Designing a nanobody against a zinc-binding dehydrogenase

The target is a zinc-binding dehydrogenase from Pseudomonadota.

Target sequence: MRTSADAVSRNTSKRIFATILTKGLTAWMAINAMAKPGEGDHALVQGASGGVGNLLARWLRARGITVIGTGSQRKLADLEQAVDHAFAYETVALDEHIRTLAPNGVDIVYELVGATTFATTLGVIRDGGTIAVIGAASGGAAIDETGLSRRGIRLVRGSTGQHVTKDNLQAAADEVFDAWRNGVFGTVSARKYPLPEAQLAHADILERRGDGPTVLVP

Starting nanobody, numbered sequentially along the chain: QVQLVESGGGLVQAGGSLRLSCAASGRIDGILQFGWFRQAPGKERDIVAAISMASSRTYYADSVKGRFTISRDNAKNTVYLQMNSLKPEDTAVYYCNALYLESRGTRTTYSWGQGTQVTVSS

Co-folded model of the target and the binder:
């Protein structure tokens, strides 16, 4: 009985650890390599109820950024926990509401959804702002780069393989785990589910760069 | 805090009409949007209609377009859902919803009413 409960607890910790590392590295890339926010900035996270988007939004808030986030109506309660201003994708006049919060437009958009949200992104990003294209859950958007350039908008694309390299992987992983230990990512606490540091330092980190479902053993 | 109270539900024959009301009270000056949602037994809560407070832009679900009309009376802080040509599949609990900006502008919040039953008999 106790042995079975201990085994279930360890398996739960491994899955939480793998989820945090995988998604956390993507969020780290977004904030530190693609579009680093300044204090007092407004950021829009398109897809903030999803796994990467949720961690990203929470991390941005921990850095003092005002976070606007979109997500599915079904996940609105979780989204409200992660962001300062939560909007369901189904919200009428979403561009208008975001402009109420940021009259000159938002400073950064982290775009994880793509085709279905990009028109709103264009309507709310300020001239001179930055769009970080991290994902395309609804398909890739057709992007008019000349139009963005005319507005002074910086478009940053890429994958974790391009931005999380051998030279920065350990530092990125350390920041992810520090954020997790300090409760930045919310309902999963380092006090309840401690991370196995030996697994982080070696082959698992290098093998997990940018990708697949790997369960890390404590 | 925004409080919402729905009224106007009841039993009606197919083809009939009902008008739902949602009275808002409390901190109402920050409301950005009103919406009507419905939930049939065993189903998820679905959006029916919404109206923006600033521009009066509206949304209607495809299943109700042309039959339902959302409107508001700012003097009474009330939003309405006029439901015409009702069908048995419109049977549900109808919820009023408000999206509002808190007084310091640091957060947005969703408030829900308790719901009002609409039953459409064949």
């Amino acid at each position: 009985m106790r042995t079975s409960a201990d085994a279930v607890s360890r398996n739960t910790s491994k899955r939480i650890f793998a989820t945090i590392l995988t998604k956390g590295l993507t969020a780290w890339m977004a904030i530190n390599a693609m579009a680093k926010p300044g204090e007092g900035d407004h950021a829009l996270v398109q897809g903030a109820s999803g796994g990467v988007g949720n961690l990203l939004a929470r991390w941005l808030r921990a850095r003092g950024i005002t976070v606007i986030g979109t997500g599915s109506q079904r996940k609105l309660a979780d989204l409200e926990q992660a962001v300062d201003h939560a909007f369901a994708y189904e919200t009428v006049a979403l561009d208008e509401h975001i402009r109420t919060l940021a009259p000159n437009g938002v400073d950064i958009v982290y775009e994880l959804v793509g085709a279905t949200t990009f028109a709103t992104t264009l309507g709310v990003i300020r001239d001179g702002g930055t769009i970080a294209v991290i994902g395309a859950a609804s398909g890739g958007a057709a992007i008019d780069e000349t139009g963005l350039s005319r507005r002074g908008i910086r478009l940053v694309r890429g994958s974790t393989g391009q931005h999380v390299t051998k030279d920065n992987l350990q530092a990125a992983a350390d920041e992810v785990f520090d954020a997790w230990r300090n409760g930045v990512f919310g309902t999963v606490s380092a006090r309840k589910y401690p991370l196995p540091e030996a697994q982080l330092a070696h082959a698992d980190i290098l093998e997990r760069r940018g990708d697949g479902p790997t369960v890390l053993v404590p | 805090q925004v409080q919402l109270v729905e009224s106007g539900g009841g039993l009606v024959q197919a083809g009939g009409s009902l008008r739902l009301s949602c009275a808002a009270s409390g901190r109402i000056d920050g409301i950005l949007q009103f919406g009507w949602f419905r939930q049939a037994p065993g189903k998820e809560r679905d959006i029916v209609a919404a109206i923006s407070m600033a521009s009066s832009r509206t949304y209607y679900a495809d299943s109700v377009k042309g039959r339902f009309t959302i409107s508001r009376d700012n003097a009474k802080n009330t939003v309405y859902l006029q439901m015409n040509s009702l069908k048995p599949e419109d049977t549900a609990v109808y919820y009023c919803n408000a999206l509002y900006l808190e007084s310091r502008g640091t957060r947005t919040t969703y408030s829900w009413g308790q719901g009002t039953q609409v039953t459409v008999s064949s």

All structures and binding effects described here are computed predictions, not experimental measurements.

Problem: What do the substitutions A54N, S55E and T108Q do to the starting nanobody?

Solution: They are predicted to diminish binding sharply relative to the parent, meaning the best design so far, and no reliable pose emerges. In the parent, CDR2 residue S55 hydrogen-bonds to the target's E96, which A54 only grazes. T108 in CDR3 lies against the target's D84 to A86, where a longer polar side chain may fit poorly. The parent is kept.

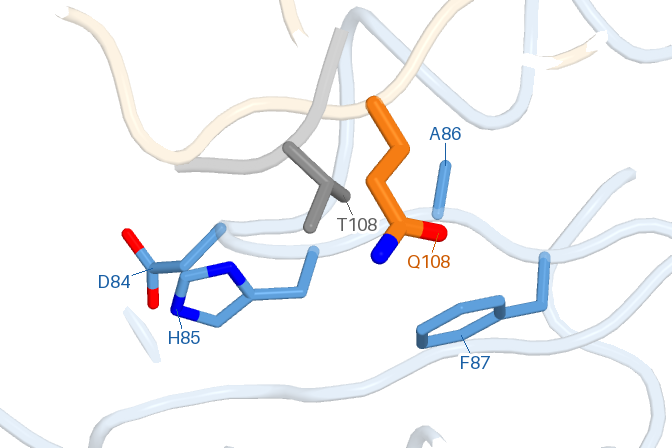
T108Q beside target residues D84, H85, A86 and F87, with the old side chain gray, the new one orange and the target blue. The close-ups each come from a single predicted structure, whose polar contacts are dashed; only those that persist from model to model count as bonds in the text.

Problem: How does a variant with L101N, R107M and Y110F in CDR3 compare?

Solution: Predicted affinity is far lower, with no dependable pose. The parent's L101 rests on the target's own L101, while R107 hydrogen-bonds to the target backbone at E80 and V83, and Y110 at A86 and A88. Methionine and phenylalanine lack the polar groups for those bonds, a plausible cost.

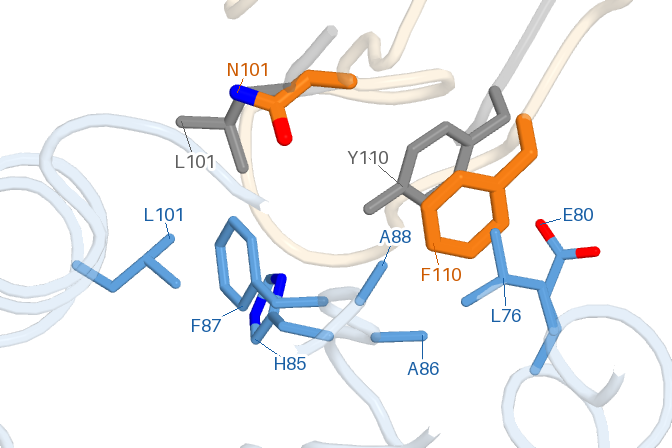
Y110F and L101N near target residues L76, A86, A88 and L101.

Problem: What follows from L99W, R107S and Y110T?

Solution: This variant is expected to be a much weaker binder and cannot be placed with confidence. Tryptophan may crowd the spot where the parent's L99 meets the target's F87. Serine and threonine are polar, but probably too short to reach the target backbone as R107 and Y110 do.

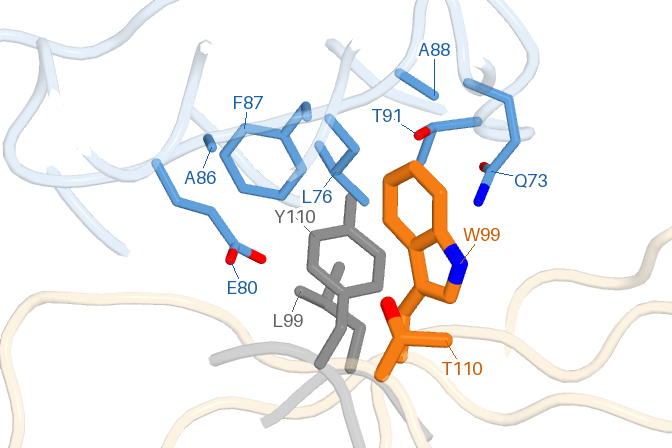
L99W and Y110T near target residues L76, A86, F87 and A88.

Problem: What is the effect of R57N, T106Q and R107L?

Solution: The variant is predicted to bind far more weakly, and its position is uncertain. The parent's R57 in CDR2 lies on the target's A93 and forms a salt bridge with D95, which neutral asparagine cannot do. Leucine gives up the hydrogen bonds of R107. T106 bonds to the target's H85 through its backbone, so its side chain may matter less.

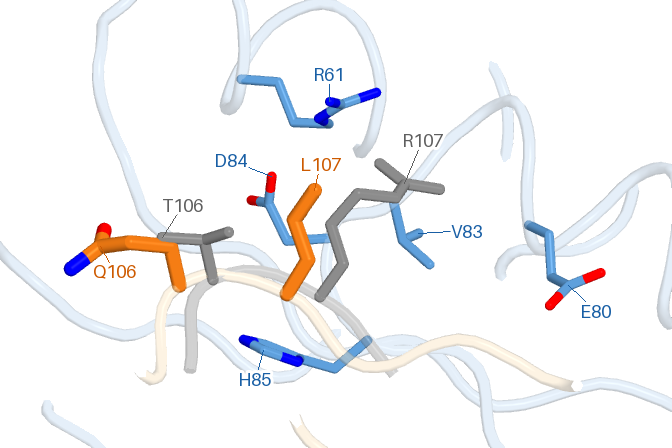
R107L and T106Q near target residues E80, V83, D84 and H85.

Problem: How do I51L, S55G, L101I and R107S fare together?

Solution: Predicted affinity is much lower, and no trustworthy pose results. The changes at binder positions 51 and 101 are conservative, and I51 hardly contacts the target's V92. Likelier costs are the S55 hydroxyl that bonds to the target's E96 and the long reach of R107.

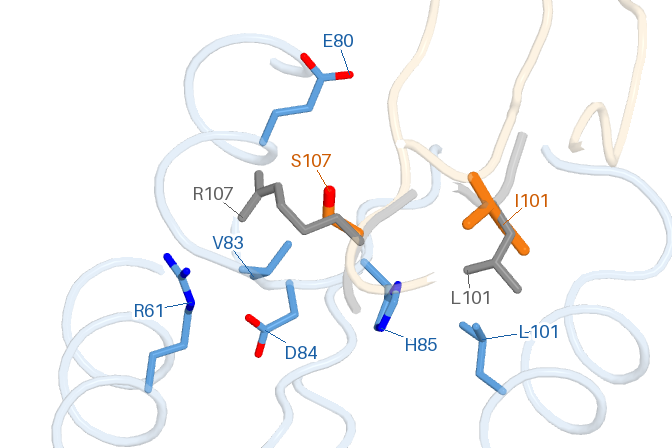
R107S and L101I near target residues E80, V83, H85 and L101.

Problem: What happens with I51V, S55K and T108N?

Solution: They are predicted to diminish binding greatly, leaving the pose unresolved. Lysine at binder position 55 might seem suited to the target's acidic E96, but it replaces a short hydrogen-bonding serine. Asparagine lacks the methyl group of T108 and may sit less well on the target's H85.

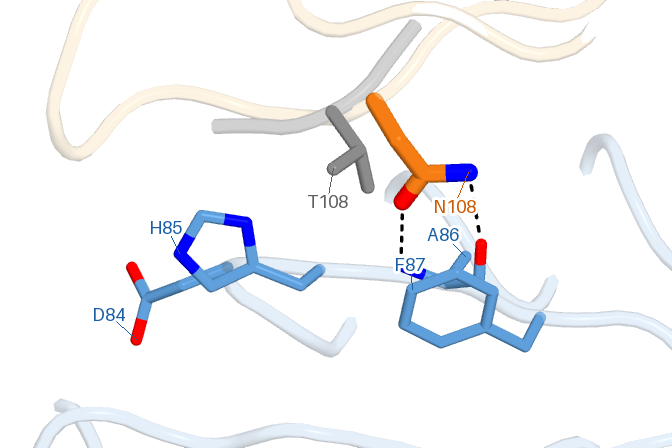
T108N beside target residues D84, H85, A86 and F87.

Problem: What comes of L32Y, S55G, R107W and T109A?

Solution: A far weaker binder is expected, with no reliable placement. The parent's L32 in CDR1 leans on the target's H97, where tyrosine may be too bulky. Binder residues S55 and R107, both hydrogen-bonding, are again replaced, whereas T109 only brushes the target's E80.

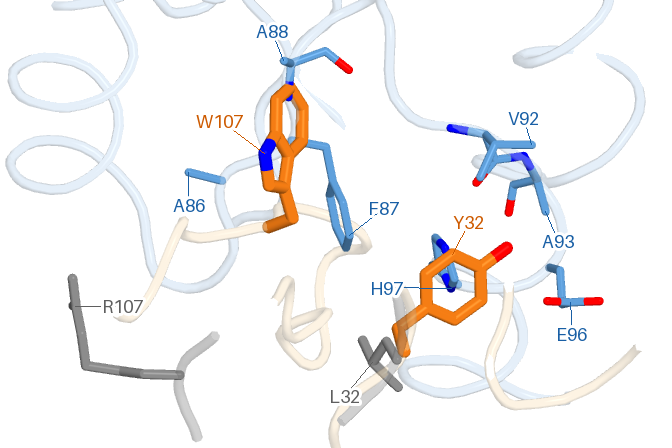
R107W and L32Y, overlaid on the parent's pose, with target residues including F87, V92 and H97.

Problem: How does the nanobody respond to L32I, Y59F and Y110M?

Solution: It is predicted to bind much more weakly, without a convincing pose. Isoleucine and phenylalanine could in principle preserve the parent's packing on the target's H97 and V92. Methionine removes both the ring and the hydroxyl of Y110, making it the likeliest cause, though it is not tested alone.

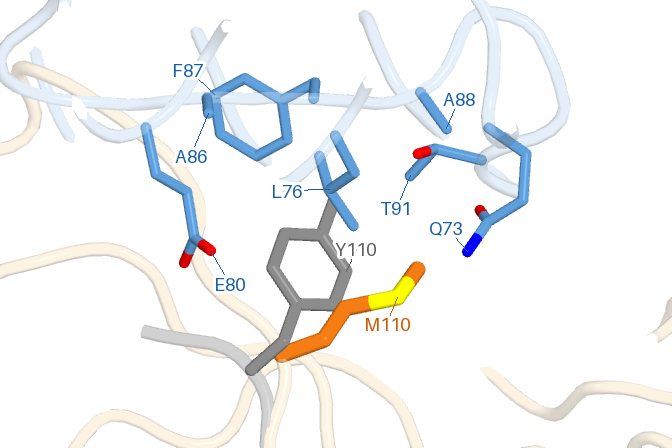
Y110M, overlaid on the parent's pose, near target residues L76, A86, F87 and A88.

Problem: What do L32S, S52R and A54Y do?

Solution: Predicted affinity is far lower, and the complex cannot be modelled with confidence. Serine offers the target's H97 less surface than L32 does. The parent's small S52 hydrogen-bonds to the target's E96, and arginine may not fit there despite its complementary charge.

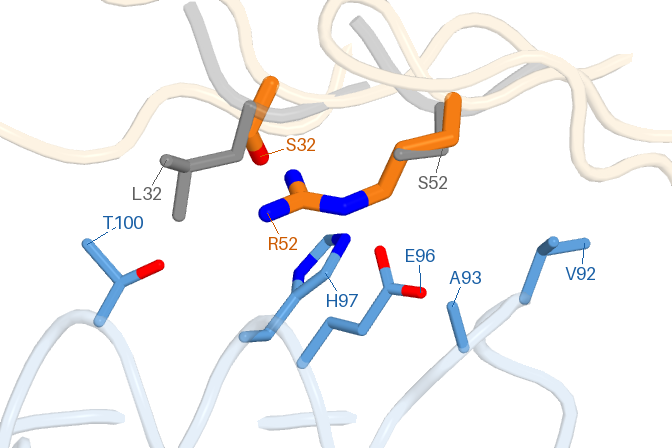
S52R and L32S near target residues V92, E96 and H97.

Problem: How does a variant with R57Q, L99V, T106I and R107L perform?

Solution: It is expected to be a much weaker binder and has no settled pose. Replacing both arginines removes the groups that bond to the target's D95 and to its backbone at E80 and V83. Valine may also fall short of the target's F87. The starting nanobody remains the parent.

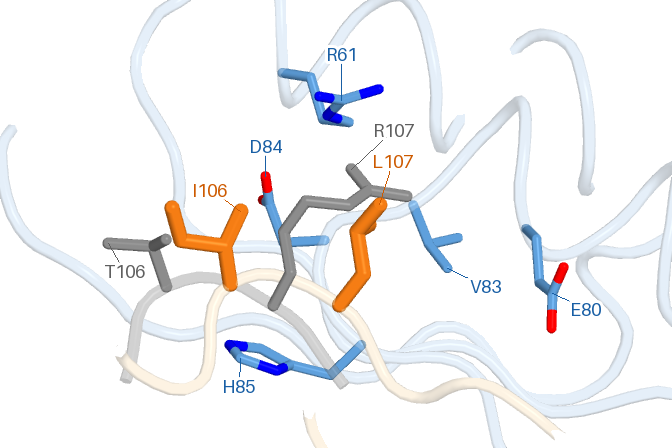
R107L and T106I near target residues E80, V83, D84 and H85.

Problem: What is the result of Q33E, A54K and T106R?

Solution: These substitutions are predicted to boost binding, and all are carried into the new parent. In CDR1, E33 keeps the packing and hydrogen bond that Q33 makes with the target's V92. It adds packing on T91 and hydrogen bonds to H97 and the A93 backbone, probably because a carboxylate is a strong acceptor.

The binder's K54 only skims the target's E96 and T100, and R106 keeps the backbone bond to H85. Elsewhere, R57 gains a bond to the target's V92 backbone, Y110 trades its bond to A86 for one to T91, and W112 meets the target's Q73. E33 shows the clearest change, but its share is not isolated.

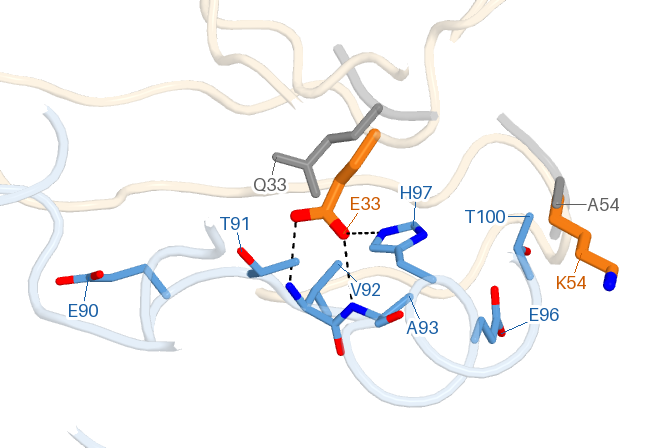
Q33E and A54K near target residues T91, V92, A93, E96, H97 and T100.

Problem: What do A50I, S52N and L99Q do to this parent?

Solution: They are predicted to diminish binding severely, and no credible pose remains. The parent's A50 sits against the target's V92 and S52 bonds to E96, so larger side chains may crowd that region. Glutamine puts a polar amide where L99 packs on the target's F87 and H97.

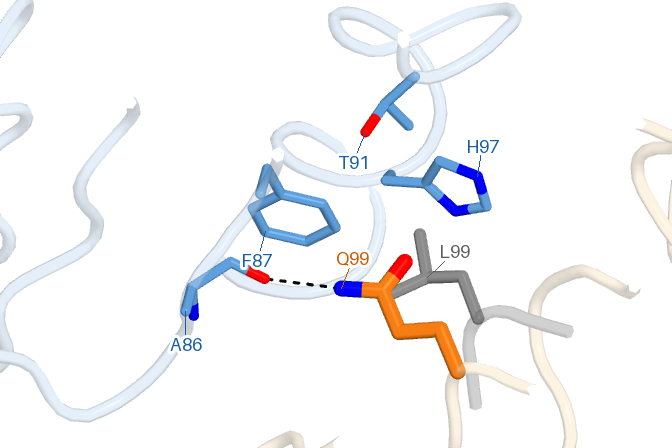
L99Q near target residues A86, F87, T91 and H97.

Problem: How do Y59Q, L101K, G105D and R107S affect the design?

Solution: Predicted affinity is much lower. Q59 still rests on the target's V92, and binder positions 101 and 105 make only glancing contact before and after. S107 loses the arginine's hydrogen bonds to the target backbone, and neighboring T108 shifts from the target's H85 to F87. This suggests that R107 helps hold CDR3 in place.

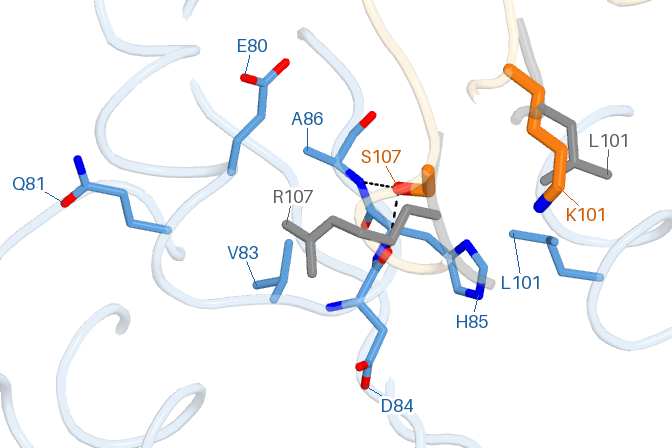
R107S and L101K near target residues E80, V83, H85 and L101.

Problem: What happens with S55Q, L99F, T109A and Y110K?

Solution: The variant is predicted to bind far more weakly and lacks a dependable pose. The parent's Y110 packs on the target's L76 and F87 and hydrogen-bonds to T91 and the A88 backbone, a role that flexible, charged lysine is unlikely to fill. Larger side chains at binder positions 55 and 99 may add to the cost.

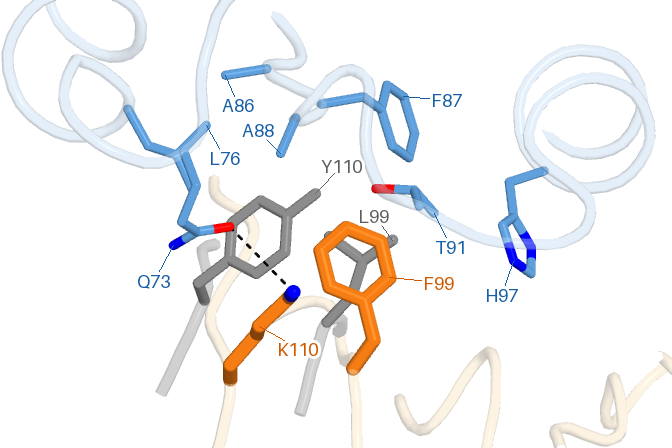
Y110K and L99F near target residues L76, F87, A88, T91 and H97.

Problem: What follows from M53V, L99I, S103A and R104V?

Solution: The variant is expected to be a stronger binder and becomes the parent. I99 keeps the leucine's contact with the target's F87 but not with H97, and the other changed positions make no lasting target contact before or after. The binder's L32 now packs on the target's F87 and K54 on E96. Y110 swaps its bond to T91 back for A86, and W112 leaves the target's Q73. These mixed changes do not clearly explain the gain.

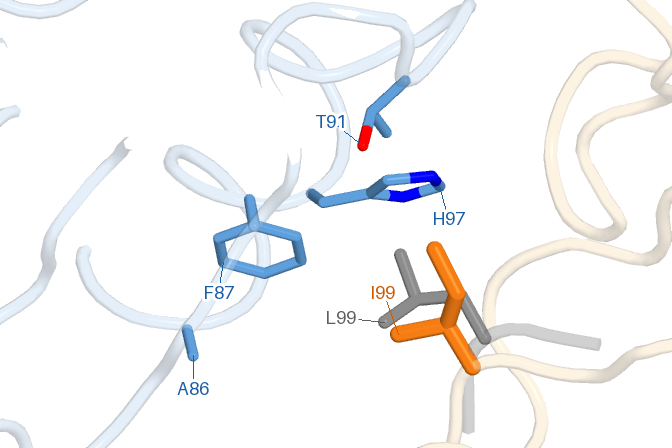
L99I near target residues A86, F87, T91 and H97.

Problem: How does a variant with S52A, K54R, S55D and R106E compare?

Solution: Predicted affinity is about the same, so the parent is kept. Both serine hydrogen bonds to the target's E96 disappear, and D55 puts a like charge beside it, but the binder's R54 and R57 form salt bridges with E96. E106 loses the backbone bond to the target's H85, while framework residue D46 engages the target's Q73 and R74. The binder's L32, A50 and Y110 also give up contacts. Gains and losses appear to cancel.

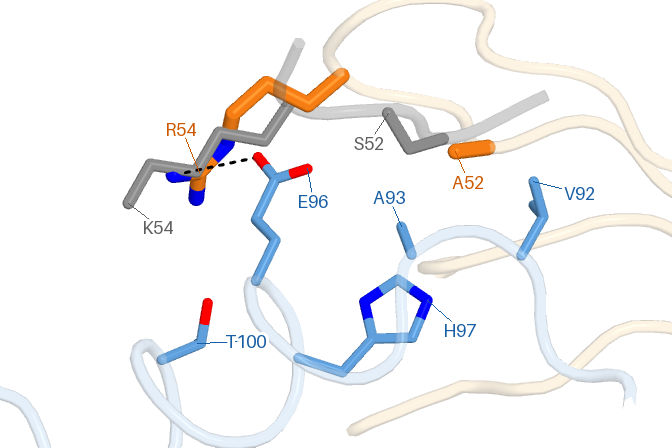
S52A and K54R near target residues V92, A93, E96 and T100.

Problem: What is the effect of F34Y, T108V and T109K?

Solution: The variant is predicted to bind more tightly, and all three substitutions are kept. Valine resembles threonine with a methyl in place of the hydroxyl. V108 loses the bonds to the target's D84 and A86 but keeps its backbone bond to H85, and now packs on the target's F87 and L101 as well as H85. A nonpolar pocket would fit this result and those with glutamine and asparagine, though no variant isolates the position.

Y34 and K109 make no persistent target contact. The binder's R57 gains a salt bridge with the target's E96, while K54 stops packing on E96, and L32 and I99 on F87.

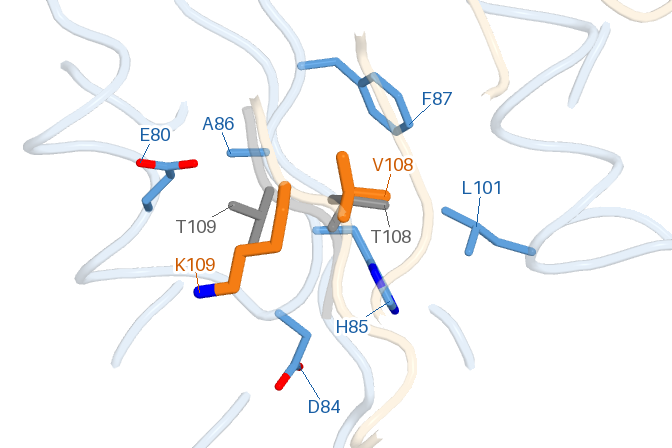
T108V and T109K near target residues E80, H85, F87 and L101.

This variant is the best overall, with a confidently modelled interface and far higher predicted affinity than the starting nanobody. It carries Q33E, F34Y, M53V, A54K, L99I, S103A, R104V, T106R, T108V and T109K.

Final sequence: QVQLVESGGGLVQAGGSLRLSCAASGRIDGILEYGWFRQAPGKERDIVAAISVKSSRTYYADSVKGRFTISRDNAKNTVYLQMNSLKPEDTAVYYCNAIYLEAVGRRVKYSWGQGTQVTVSS

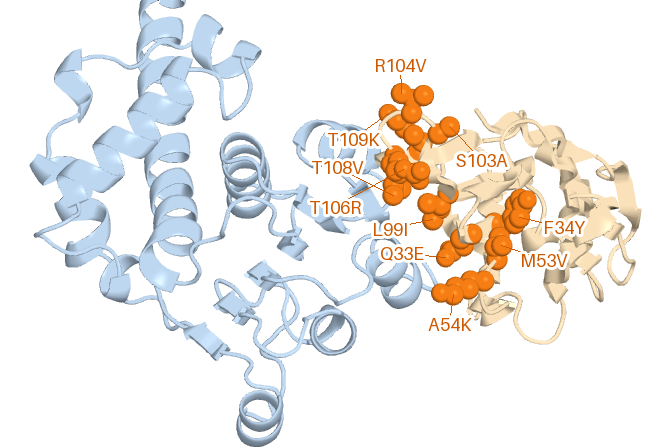
The final complex, with the target pale blue, the binder pale orange and side chains that differ from the start as orange spheres.

Against the target's V92 to H97, the predictions favor glutamate at binder position 33 to accept hydrogen bonds, and arginine at 57 to pair with the target's D95 and E96. The binder's L32 packs on H97, and A50 and Y59 on V92. Small residues suit binder position 52, and serine suits 55, although the serines' bonds to E96 seem replaceable by salt bridges.

Along the target's D84 to A88, the predictions favor arginine at binder position 107 and tyrosine at 110, both reaching the target backbone, with compact, nonpolar valine at 108 and leucine or isoleucine at 99. They argue against replacing R107 or Y110, putting amides at 108, or enlarging positions 50, 52 and 99. Since substitutions always come in groups, each of these preferences is an inference.